# Editing an antibody against a DUF2007 domain-containing protein

Target, the DUF2007 domain-containing protein from a Bacillota bacterium: MSMKLLVNCRDDFEAQMLEDVLKSANIPVHRQYRGFGDAAKIYTGLGQDVDLYVREQNLEEARQLLEAFRDGALDHEDQI

Starting Fv, numbered sequentially along each chain: VH: EVQLVESGGGLVKPGGSLKLSCAASGFTFSSAWMSWVRQTPEKRLEWVAMINPDGSVKYYPDSVKGRFTISRDNAKNTLYLQMSSLRSEDTAMYYCARLYNLIGFDYWGQGTLVTVSA VL: DIQMTQSPASQSASLGESVTITCLASQTISNVLAWYQQKPGKSPQLLIYAASKLADGVPSRFSGSGSGTKFSFKISSLQAEDFVSYYCQQSYTSSLTFGGGTKLEIK

Structure prediction before any mutation:
Amino acid sequence: MSMKLLVNCRDDFEAQMLEDVLKSANIPVHRQYRGFGDAAKIYTGLGQDVDLYVREQNLEEARQLLEAFRDGALDHEDQI
Amino acid sequence: EVQLVESGGGLVKPGGSLKLSCAASGFTFSSAWMSWVRQTPEKRLEWVAMINPDGSVKYYPDSVKGRFTISRDNAKNTLYLQMSSLRSEDTAMYYCARLYNLIGFDYWGQGTLVTVSA
Amino acid sequence: DIQMTQSPASQSASLGESVTITCLASQTISNVLAWYQQKPGKSPQLLIYAASKLADGVPSRFSGSGSGTKFSFKISSLQAEDFVSYYCQQSYTSSLTFGGGTKLEIK
Repeated sequence: MSMKLLVNCRDDFEAQMLEDVLKSANIPVHRQYRGFGDAAKIYTGLGQDVDLYVREQNLEEARQLLEAFRDGALDHEDQI
Repeated sequence: EVQLVESGGGLVKPGGSLKLSCAASGFTFSSAWMSWVRQTPEKRLEWVAMINPDGSVKYYPDSVKGRFTISRDNAKNTLYLQMSSLRSEDTAMYYCARLYNLIGFDYWGQGTLVTVSA
Repeated sequence: DIQMTQSPASQSASLGESVTITCLASQTISNVLAWYQQKPGKSPQLLIYAASKLADGVPSRFSGSGSGTKFSFKISSLQAEDFVSYYCQQSYTSSLTFGGGTKLEIK
């Protein structure tokens, strides 16, 4: 299965938070910077747009987790 | 029921050190972003530190960077704040808080008072 | 850092009235803004997130609106327990900042 774009994050902070949600559900995720990546971040003093990729087989579950997380419905972490 | 209980506050002289603890229960601590937030005598709220679930990523405002260190022990469900080089402007009630995704702090402890005075 | 300018710092009102509190961000924070209530001697409690969504168990007389740089928080039909302090907070960046607070007092 190829890697598919899950979401575009505005910076490393948003990306890290979403990656931690996906990690808690055992969904592997790959972070990809647009443009120069870490070097651009250093020179601008601002975060760079960050894309998160998952395997196609996990895309639907990852989207559902992301939606539940944003809607405040993802409280499953307290039970696992 | 989610509970956060801070301890370790007290009176300390300028330049001193203090370590705060926060005992967590009622949720999966190891999956949560955690933070310290302080409230000054003037009632201003100031974010002080935050840490991701596995402790690999930490953030600080410039006002405390290099003086404060956030840490966690997931085996003990405990959050820490090591404070050093304390100044009078660090006098505040220190709250332990859970960060609910990118939205805000949905659970707070009752706080522990830190007073920095000669 | 993103400066959050909250106004007014203090507001008087009567039971049953409505009040509006404003927060201005020094740059866009999209809708990544929370509102907190703090009763005397207690820690803050989350009321509103994502600028306009009510946290669980929060009465519908509380509401929020706005995006970008200007945000409003409204309490309709004020109850006695509402005469406490309120704060806005952005988490759009990793340098989280709060507004200066608004103390709501009964006339």

All structures here are computed rather than measured, so every effect on binding is a prediction.

## Trial 1: VH Leu102→Pro and Ile103→Ser

Q: Do VH Leu102→Pro and Ile103→Ser make a better or a worse binder?

A: A better one, as predicted, and the new incumbent. In CDR-H3, Leu102 packs against target Phe13, Glu14 and Met17, whereas proline meets Phe69. Position 103 makes no steady contact either way. The loop may settle more favorably, but neither edit can be credited alone.

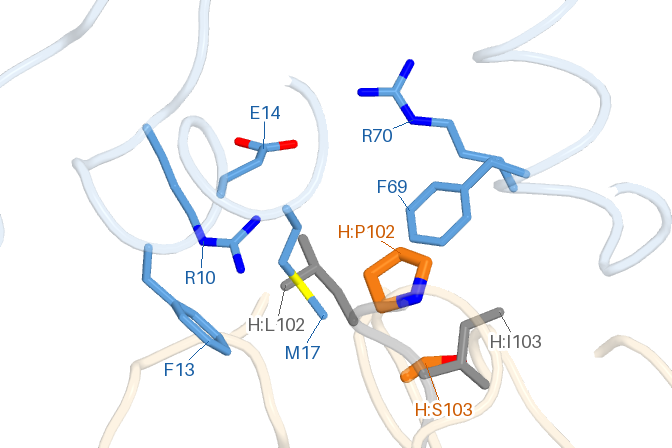
VH Leu102→Pro and Ile103→Ser near target Phe13, Met17 and Phe69, with old side chains gray, new ones orange and target residues blue. The close-ups each come from a single predicted structure, whose polar contacts are dashed; the discussion ignores those that don't recur across predictions.

## Trial 2: VH Trp33→Phe and VL Tyr92→Gln

Q: Should I worry about VH Trp33→Phe with VL Tyr92→Gln?

A: Yes, predicted binding worsens sharply. Trp33 in CDR-H1 packs against target Phe13, Gln16 and Met17 and hydrogen-bonds to Asp20. Phenylalanine, smaller and lacking the indole NH, loses that bond and Phe13, a plausible cause. Gln92 in CDR-L3 keeps tyrosine's packing and backbone hydrogen bond with target Arg10, but may share the blame.

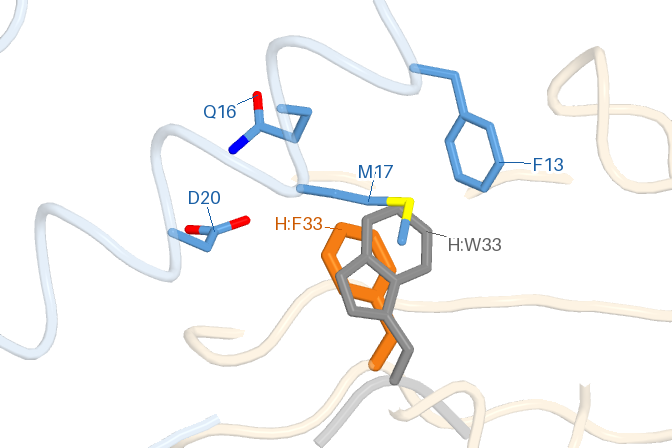
VH Trp33→Phe beside target Phe13, Gln16, Met17 and Asp20.

## Trial 3: VH Asn101→Asp and VL Ser94→Gly

Q: What would you expect VH Asn101→Asp and VL Ser94→Gly to do to binding?

A: Probably weaken it greatly. Asn101 rests on target Phe69 and Ser94 on Phe13, but the variant cannot be placed reliably. Aspartate may be unwelcome near an aromatic ring and target Asp71, while glycine removes the side chain facing Phe13.

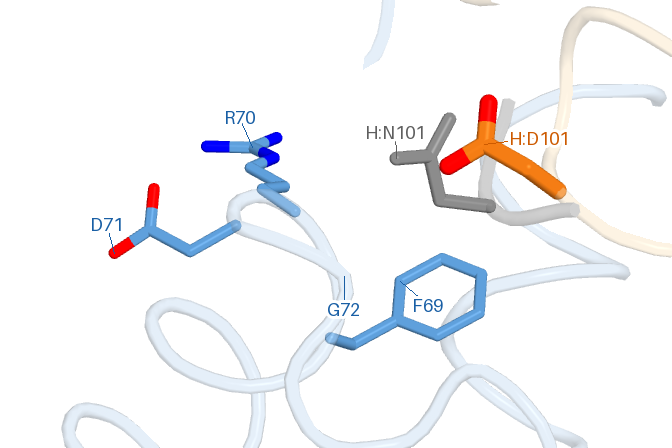
VH Asn101→Asp with target Phe69, Arg70, Asp71 and Gly72.

## Trial 4: VH Pro53→Arg and VL Gln27→Leu

Q: Are VH Pro53→Arg and VL Gln27→Leu likely to make the binder stickier?

A: No, it is likely unchanged, so the incumbent stays. Pro53 in CDR-H2 packs against target Asp20. Arginine adds Val21 packing and hydrogen bonds to Asp20 and Ser24, perhaps offset by the cost of immobilizing a flexible side chain. Either residue at VL 27 only grazes target Leu46.

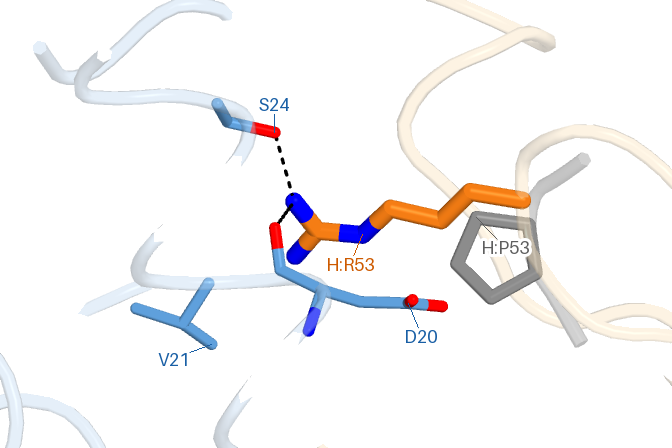
VH Pro53→Arg beside target Asp20, Val21 and Ser24.

## Trial 5: VH Tyr59→Leu and Asn101→Ile

Q: Is the binder better or worse with VH Tyr59→Leu and Asn101→Ile?

A: Neither; it is predicted to stay comparable, and the pair is dropped. Leucine preserves tyrosine's packing on target Phe13, and isoleucine reaches beyond Phe69 to Val21 and Gln79. VL Lys53 gains contact with target Asp71, but VH Asp54 loses its salt bridge to target Lys23. Gains and losses may cancel.

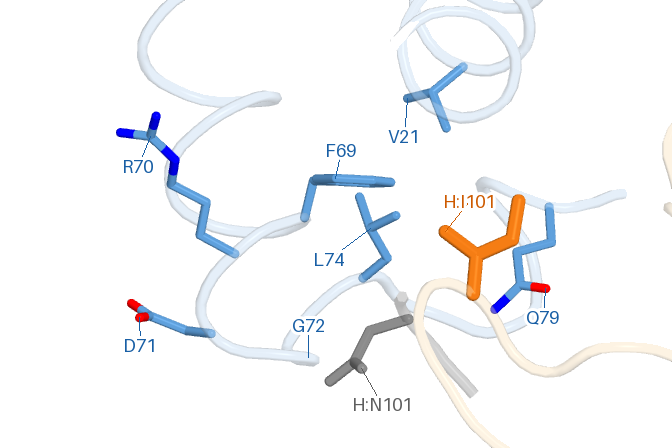
VH Asn101→Ile among target residues including Val21, Phe69 and Gln79.

## Trial 6: VH Gly26→Asn and VL Ser94→Asn

Q: Are VH Gly26→Asn and VL Ser94→Asn cause for concern?

A: No, they seem to leave predicted binding alone, and the incumbent stands. Position 26 has no steady target contact before or after. Asn94 lies against target Phe13 as serine does, suggesting that another small, neutral, polar residue fits.

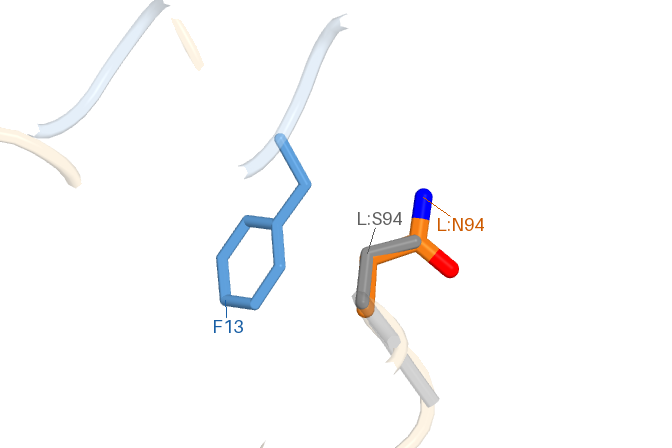
VL Ser94→Asn beside target Phe13.

## Trial 7: VH Arg98→Asn and Pro102→Gly

Q: What, if anything, should VH Arg98→Asn and Pro102→Gly do to binding strength?

A: Probably nothing, so neither is kept. Both residues at 98 merely brush target His76. Glycine gives up proline's packing on target Phe69, perhaps compensated as VH Tyr107 meets target His76 and VL Lys53 hydrogen-bonds to the target's Arg70 backbone. Proline's rigidity appears dispensable here.

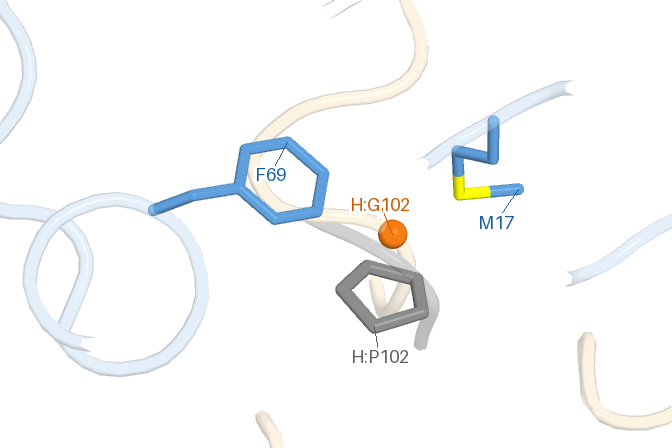
VH Pro102→Gly near target Met17 and Phe69.

## Trial 8: VL Tyr92→Ile and Leu96→Val

Q: Would VL Tyr92→Ile with Leu96→Val make the binder stickier?

A: No, likely less sticky. Isoleucine still packs against target Arg10 but loses the backbone hydrogen bond. Gln92 retains that bond in another losing pair, so tyrosine's ring may matter too. Position 96 has no steady contact in either form, though shortening it could affect the loop.

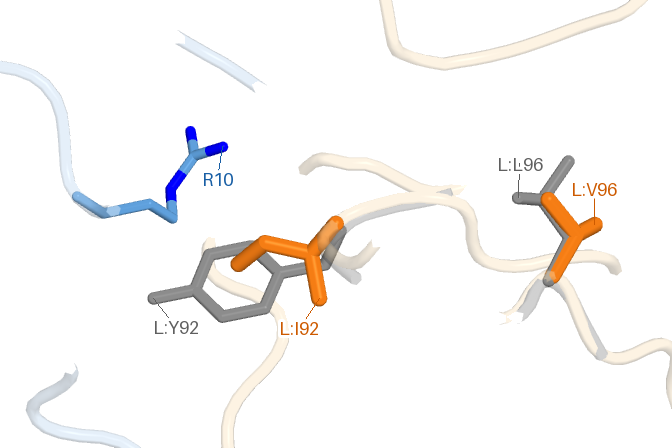
VL Tyr92→Ile and Leu96→Val with target Arg10, the old binder overlaid on the new pose.

## Trial 9: VH Tyr100→Gly and Asp106→Phe

Q: Could you assess whether VH Tyr100→Gly and Asp106→Phe help or hurt?

A: They are predicted to help, and this becomes the incumbent. Tyr100 hydrogen-bonds to the target's Gly72 backbone, whereas glycine only skims Met17. Neither residue at 106 makes steady contact, so contacts do not explain the gain. Freeing CDR-H3 or removing a negative charge near an acidic target might contribute.

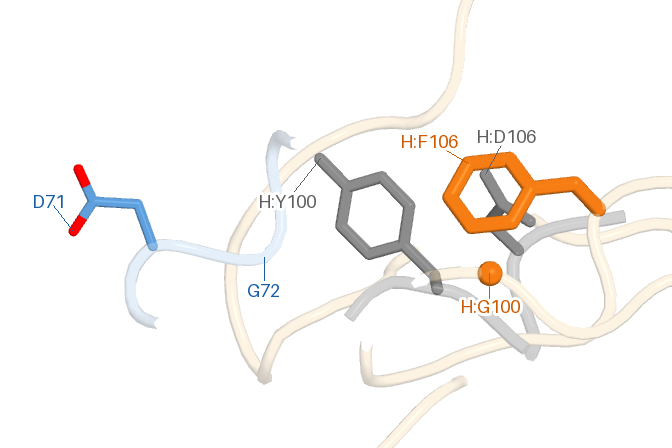
VH Tyr100→Gly and Asp106→Phe with target Asp71 and Gly72.

## Trial 10: VH Thr28→Arg and VL Tyr92→Asp

Q: Should VH Thr28→Arg with VL Tyr92→Asp worry me?

A: Yes, binding is predicted to fall steeply. Position 28, previously without steady contact, gains a salt bridge and backbone hydrogen bond to target Asp78, and VH Gly26 bonds to target Ile80. Asp92 trades tyrosine's packing and backbone bond with target Arg10 for a salt bridge. Charge pairs pay to shed water and may not replace the ring.

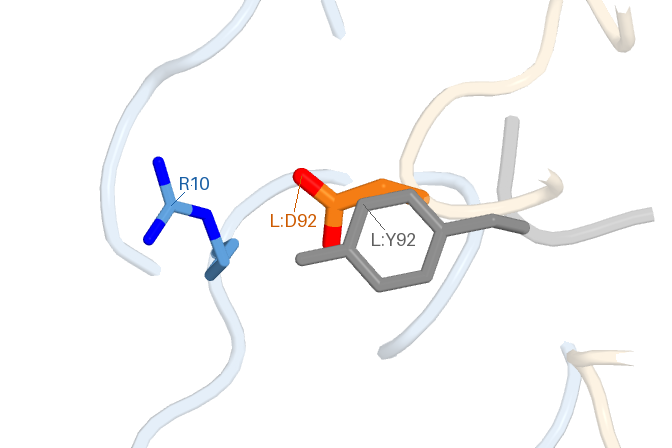
VL Tyr92→Asp beside target Arg10.

## Trial 11: VH Asn101→Trp and VL Thr93→Ile

Q: How would you expect VH Asn101→Trp and VL Thr93→Ile to affect binding?

A: They probably weaken it. Tryptophan extends from target Phe69 to Met17, Leu18 and Arg70. VH Leu99 gains target Met17, while VH Pro102 shifts from target Phe69 to Arg70. Position 93 remains at the interface's fringe. Despite the added contacts, the bulky ring may push CDR-H3 into a poorer arrangement.

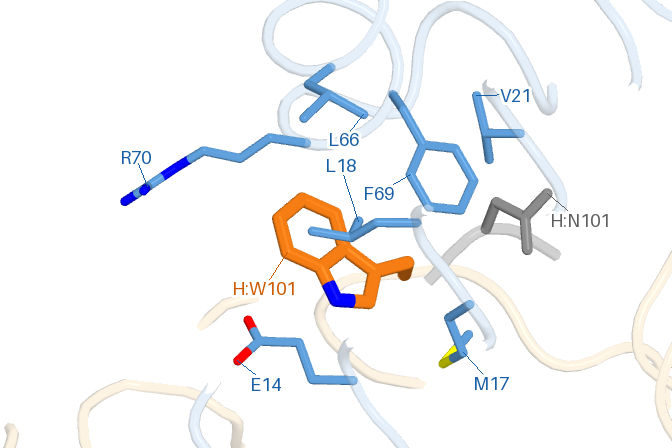
VH Asn101→Trp among target residues including Met17, Leu18, Phe69 and Arg70.

## Trial 12: VL Tyr92→Glu and Ser94→Trp

Q: Is VL Tyr92→Glu with Ser94→Trp likely to be stickier?

A: No, it is expected to be less sticky. Glutamate keeps both contacts with target Arg10 and adds a salt bridge, tryptophan takes serine's place against target Phe13, and VL Asp56 gains target His76. These contacts do not explain the loss; the missing tyrosine ring or extra bulk at 94 might.

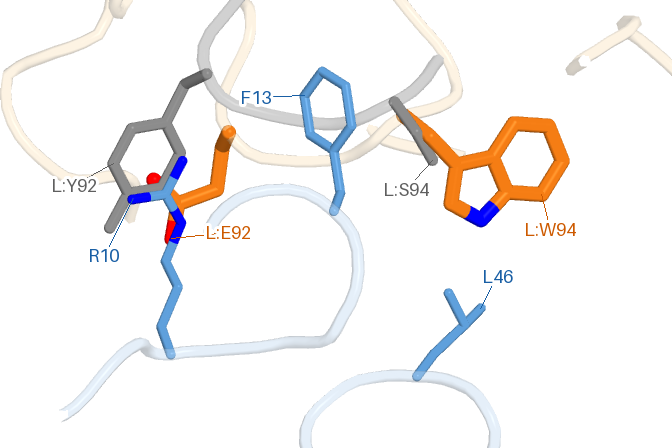
VL Tyr92→Glu and Ser94→Trp with target Arg10, Phe13 and Leu46.

## Trial 13: VL Asn31→Phe and Ser94→Asp

Q: Do VL Asn31→Phe and Ser94→Asp give a better or a worse binder?

A: A far worse one, by prediction. In the incumbent, Asn31 in CDR-L1 has no steady contact and Ser94 touches target Phe13. The variant has no dependable pose. Since similarly sized asparagine is tolerated at 94, negative charge against Phe13 is a suspect, although Phe31 could contribute.

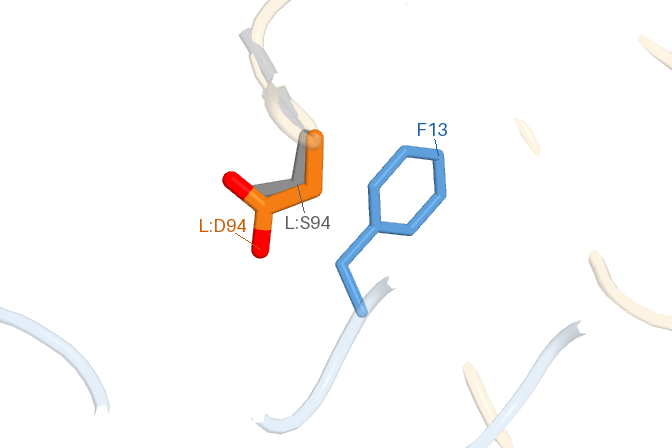
VL Ser94→Asp beside target Phe13, overlaid on the incumbent's pose.

## Trial 14: VH Arg98→Lys and Asn101→Gly

Q: Need I worry about VH Arg98→Lys with Asn101→Gly?

A: No, they should enhance predicted binding, and both enter the incumbent. Lysine preserves the salt bridge Arg98 now makes with target Asp75. Glycine exchanges packing on target Phe69 for a backbone hydrogen bond to Asp75. VH Tyr107 also bonds to Asp75, while VH Pro102 meets target Arg70 and VL Asp56 meets target His76. A leaner loop may fit this stretch better.

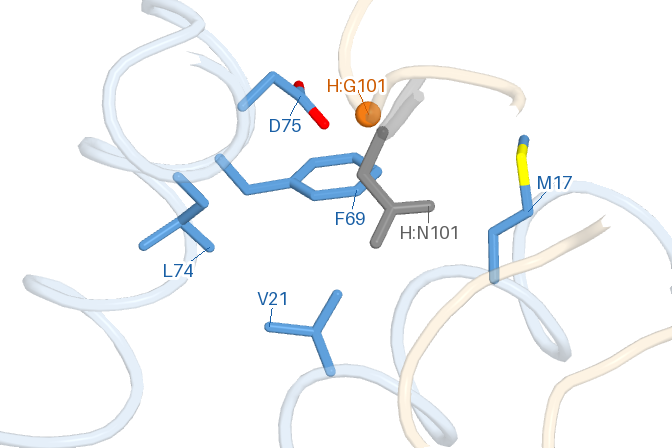
VH Asn101→Gly among target residues including Phe69 and Asp75.

## Trial 15: VH Ser31→Asp and Pro53→Tyr

Q: What effect on binding would you expect from VH Ser31→Asp and Pro53→Tyr?

A: Probably a large loss. Ser31 grazes target Ser24 and Pro53 sits against Asp20, but the variant's placement is too uncertain to read contacts. Aspartate might repel nearby target acids. Arginine is tolerated at 53, so any trouble from tyrosine more likely reflects shape than size.

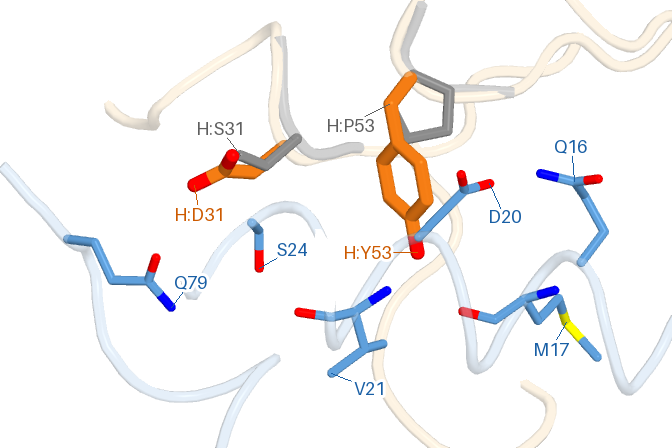
VH Ser31→Asp and Pro53→Tyr near target Asp20, Val21 and Ser24, overlaid on the incumbent's pose.

## Trial 16: VH Lys98→Arg and VL Lys53→Asn

Q: Are VH Lys98→Arg and VL Lys53→Asn likely to add stickiness?

A: No, it is likely unchanged, and the incumbent remains. Arginine moves the salt bridge from target Asp75 to Asp78, while Asn53 in CDR-L2 loses lysine's bridge to target Asp71. Either basic residue seems acceptable at 98, hinting that Gly101 matters more in trial 14.

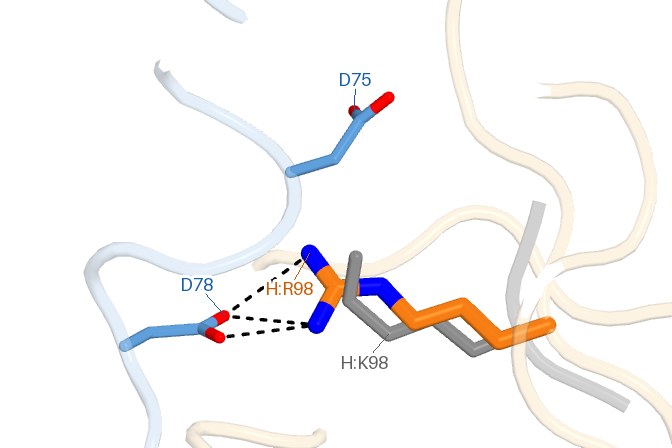
VH Lys98→Arg beside target Asp75 and Asp78.

## What this target wants from a binder

The best design comes from trial 14 and is predicted to bind far better than the start, with a confidently modelled interface. It carries Arg98→Lys, Tyr100→Gly, Asn101→Gly, Leu102→Pro, Ile103→Ser and Asp106→Phe, all in CDR-H3.

Final design: VH: EVQLVESGGGLVKPGGSLKLSCAASGFTFSSAWMSWVRQTPEKRLEWVAMINPDGSVKYYPDSVKGRFTISRDNAKNTLYLQMSSLRSEDTAMYYCAKLGGPSGFFYWGQGTLVTVSA VL: DIQMTQSPASQSASLGESVTITCLASQTISNVLAWYQQKPGKSPQLLIYAASKLADGVPSRFSGSGSGTKFSFKISSLQAEDFVSYYCQQSYTSSLTFGGGTKLEIK

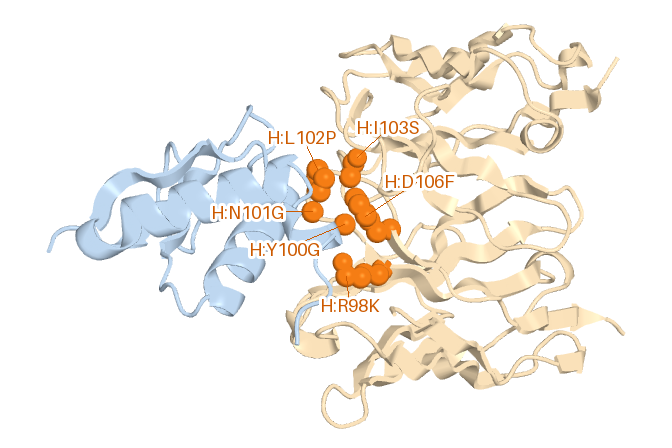
The final complex, with target pale blue, binder pale orange and side chains that differ from the start as orange spheres.

On the target helix spanning Phe13 to Lys23, the predictions favor keeping VH Trp33, which combines broad packing with a hydrogen bond to Asp20. VH Met50 and Tyr59 supply hydrophobic cover for target Phe13, VH Val57 and Pro53 pack on target Gln16 and Asp20, and VH Asn52 and Asp54 provide polar partners for target Asp20 and Lys23. They also favor VL Tyr92 against target Arg10 and a small, neutral, polar residue at VL 94.

Along target Arg70 to His76, they favor small residues at VH 100 to 103, a basic residue at VH 98 and aromatic VH Phe106 and Tyr107 beside target Asp75. VL Tyr49, Lys53 and Asp56 complete this patch, although the Lys53 salt bridge appears expendable.

The predictions argue against replacing VH Trp33 or VL Tyr92, placing tryptophan at VH 101, or adding acidic residues at the interface. Every variant with a new aspartate or glutamate fares worse, even opposite target Arg10. Because all edits come in pairs, these preferences remain inferences, and extra contacts alone are a poor guide to predicted binding.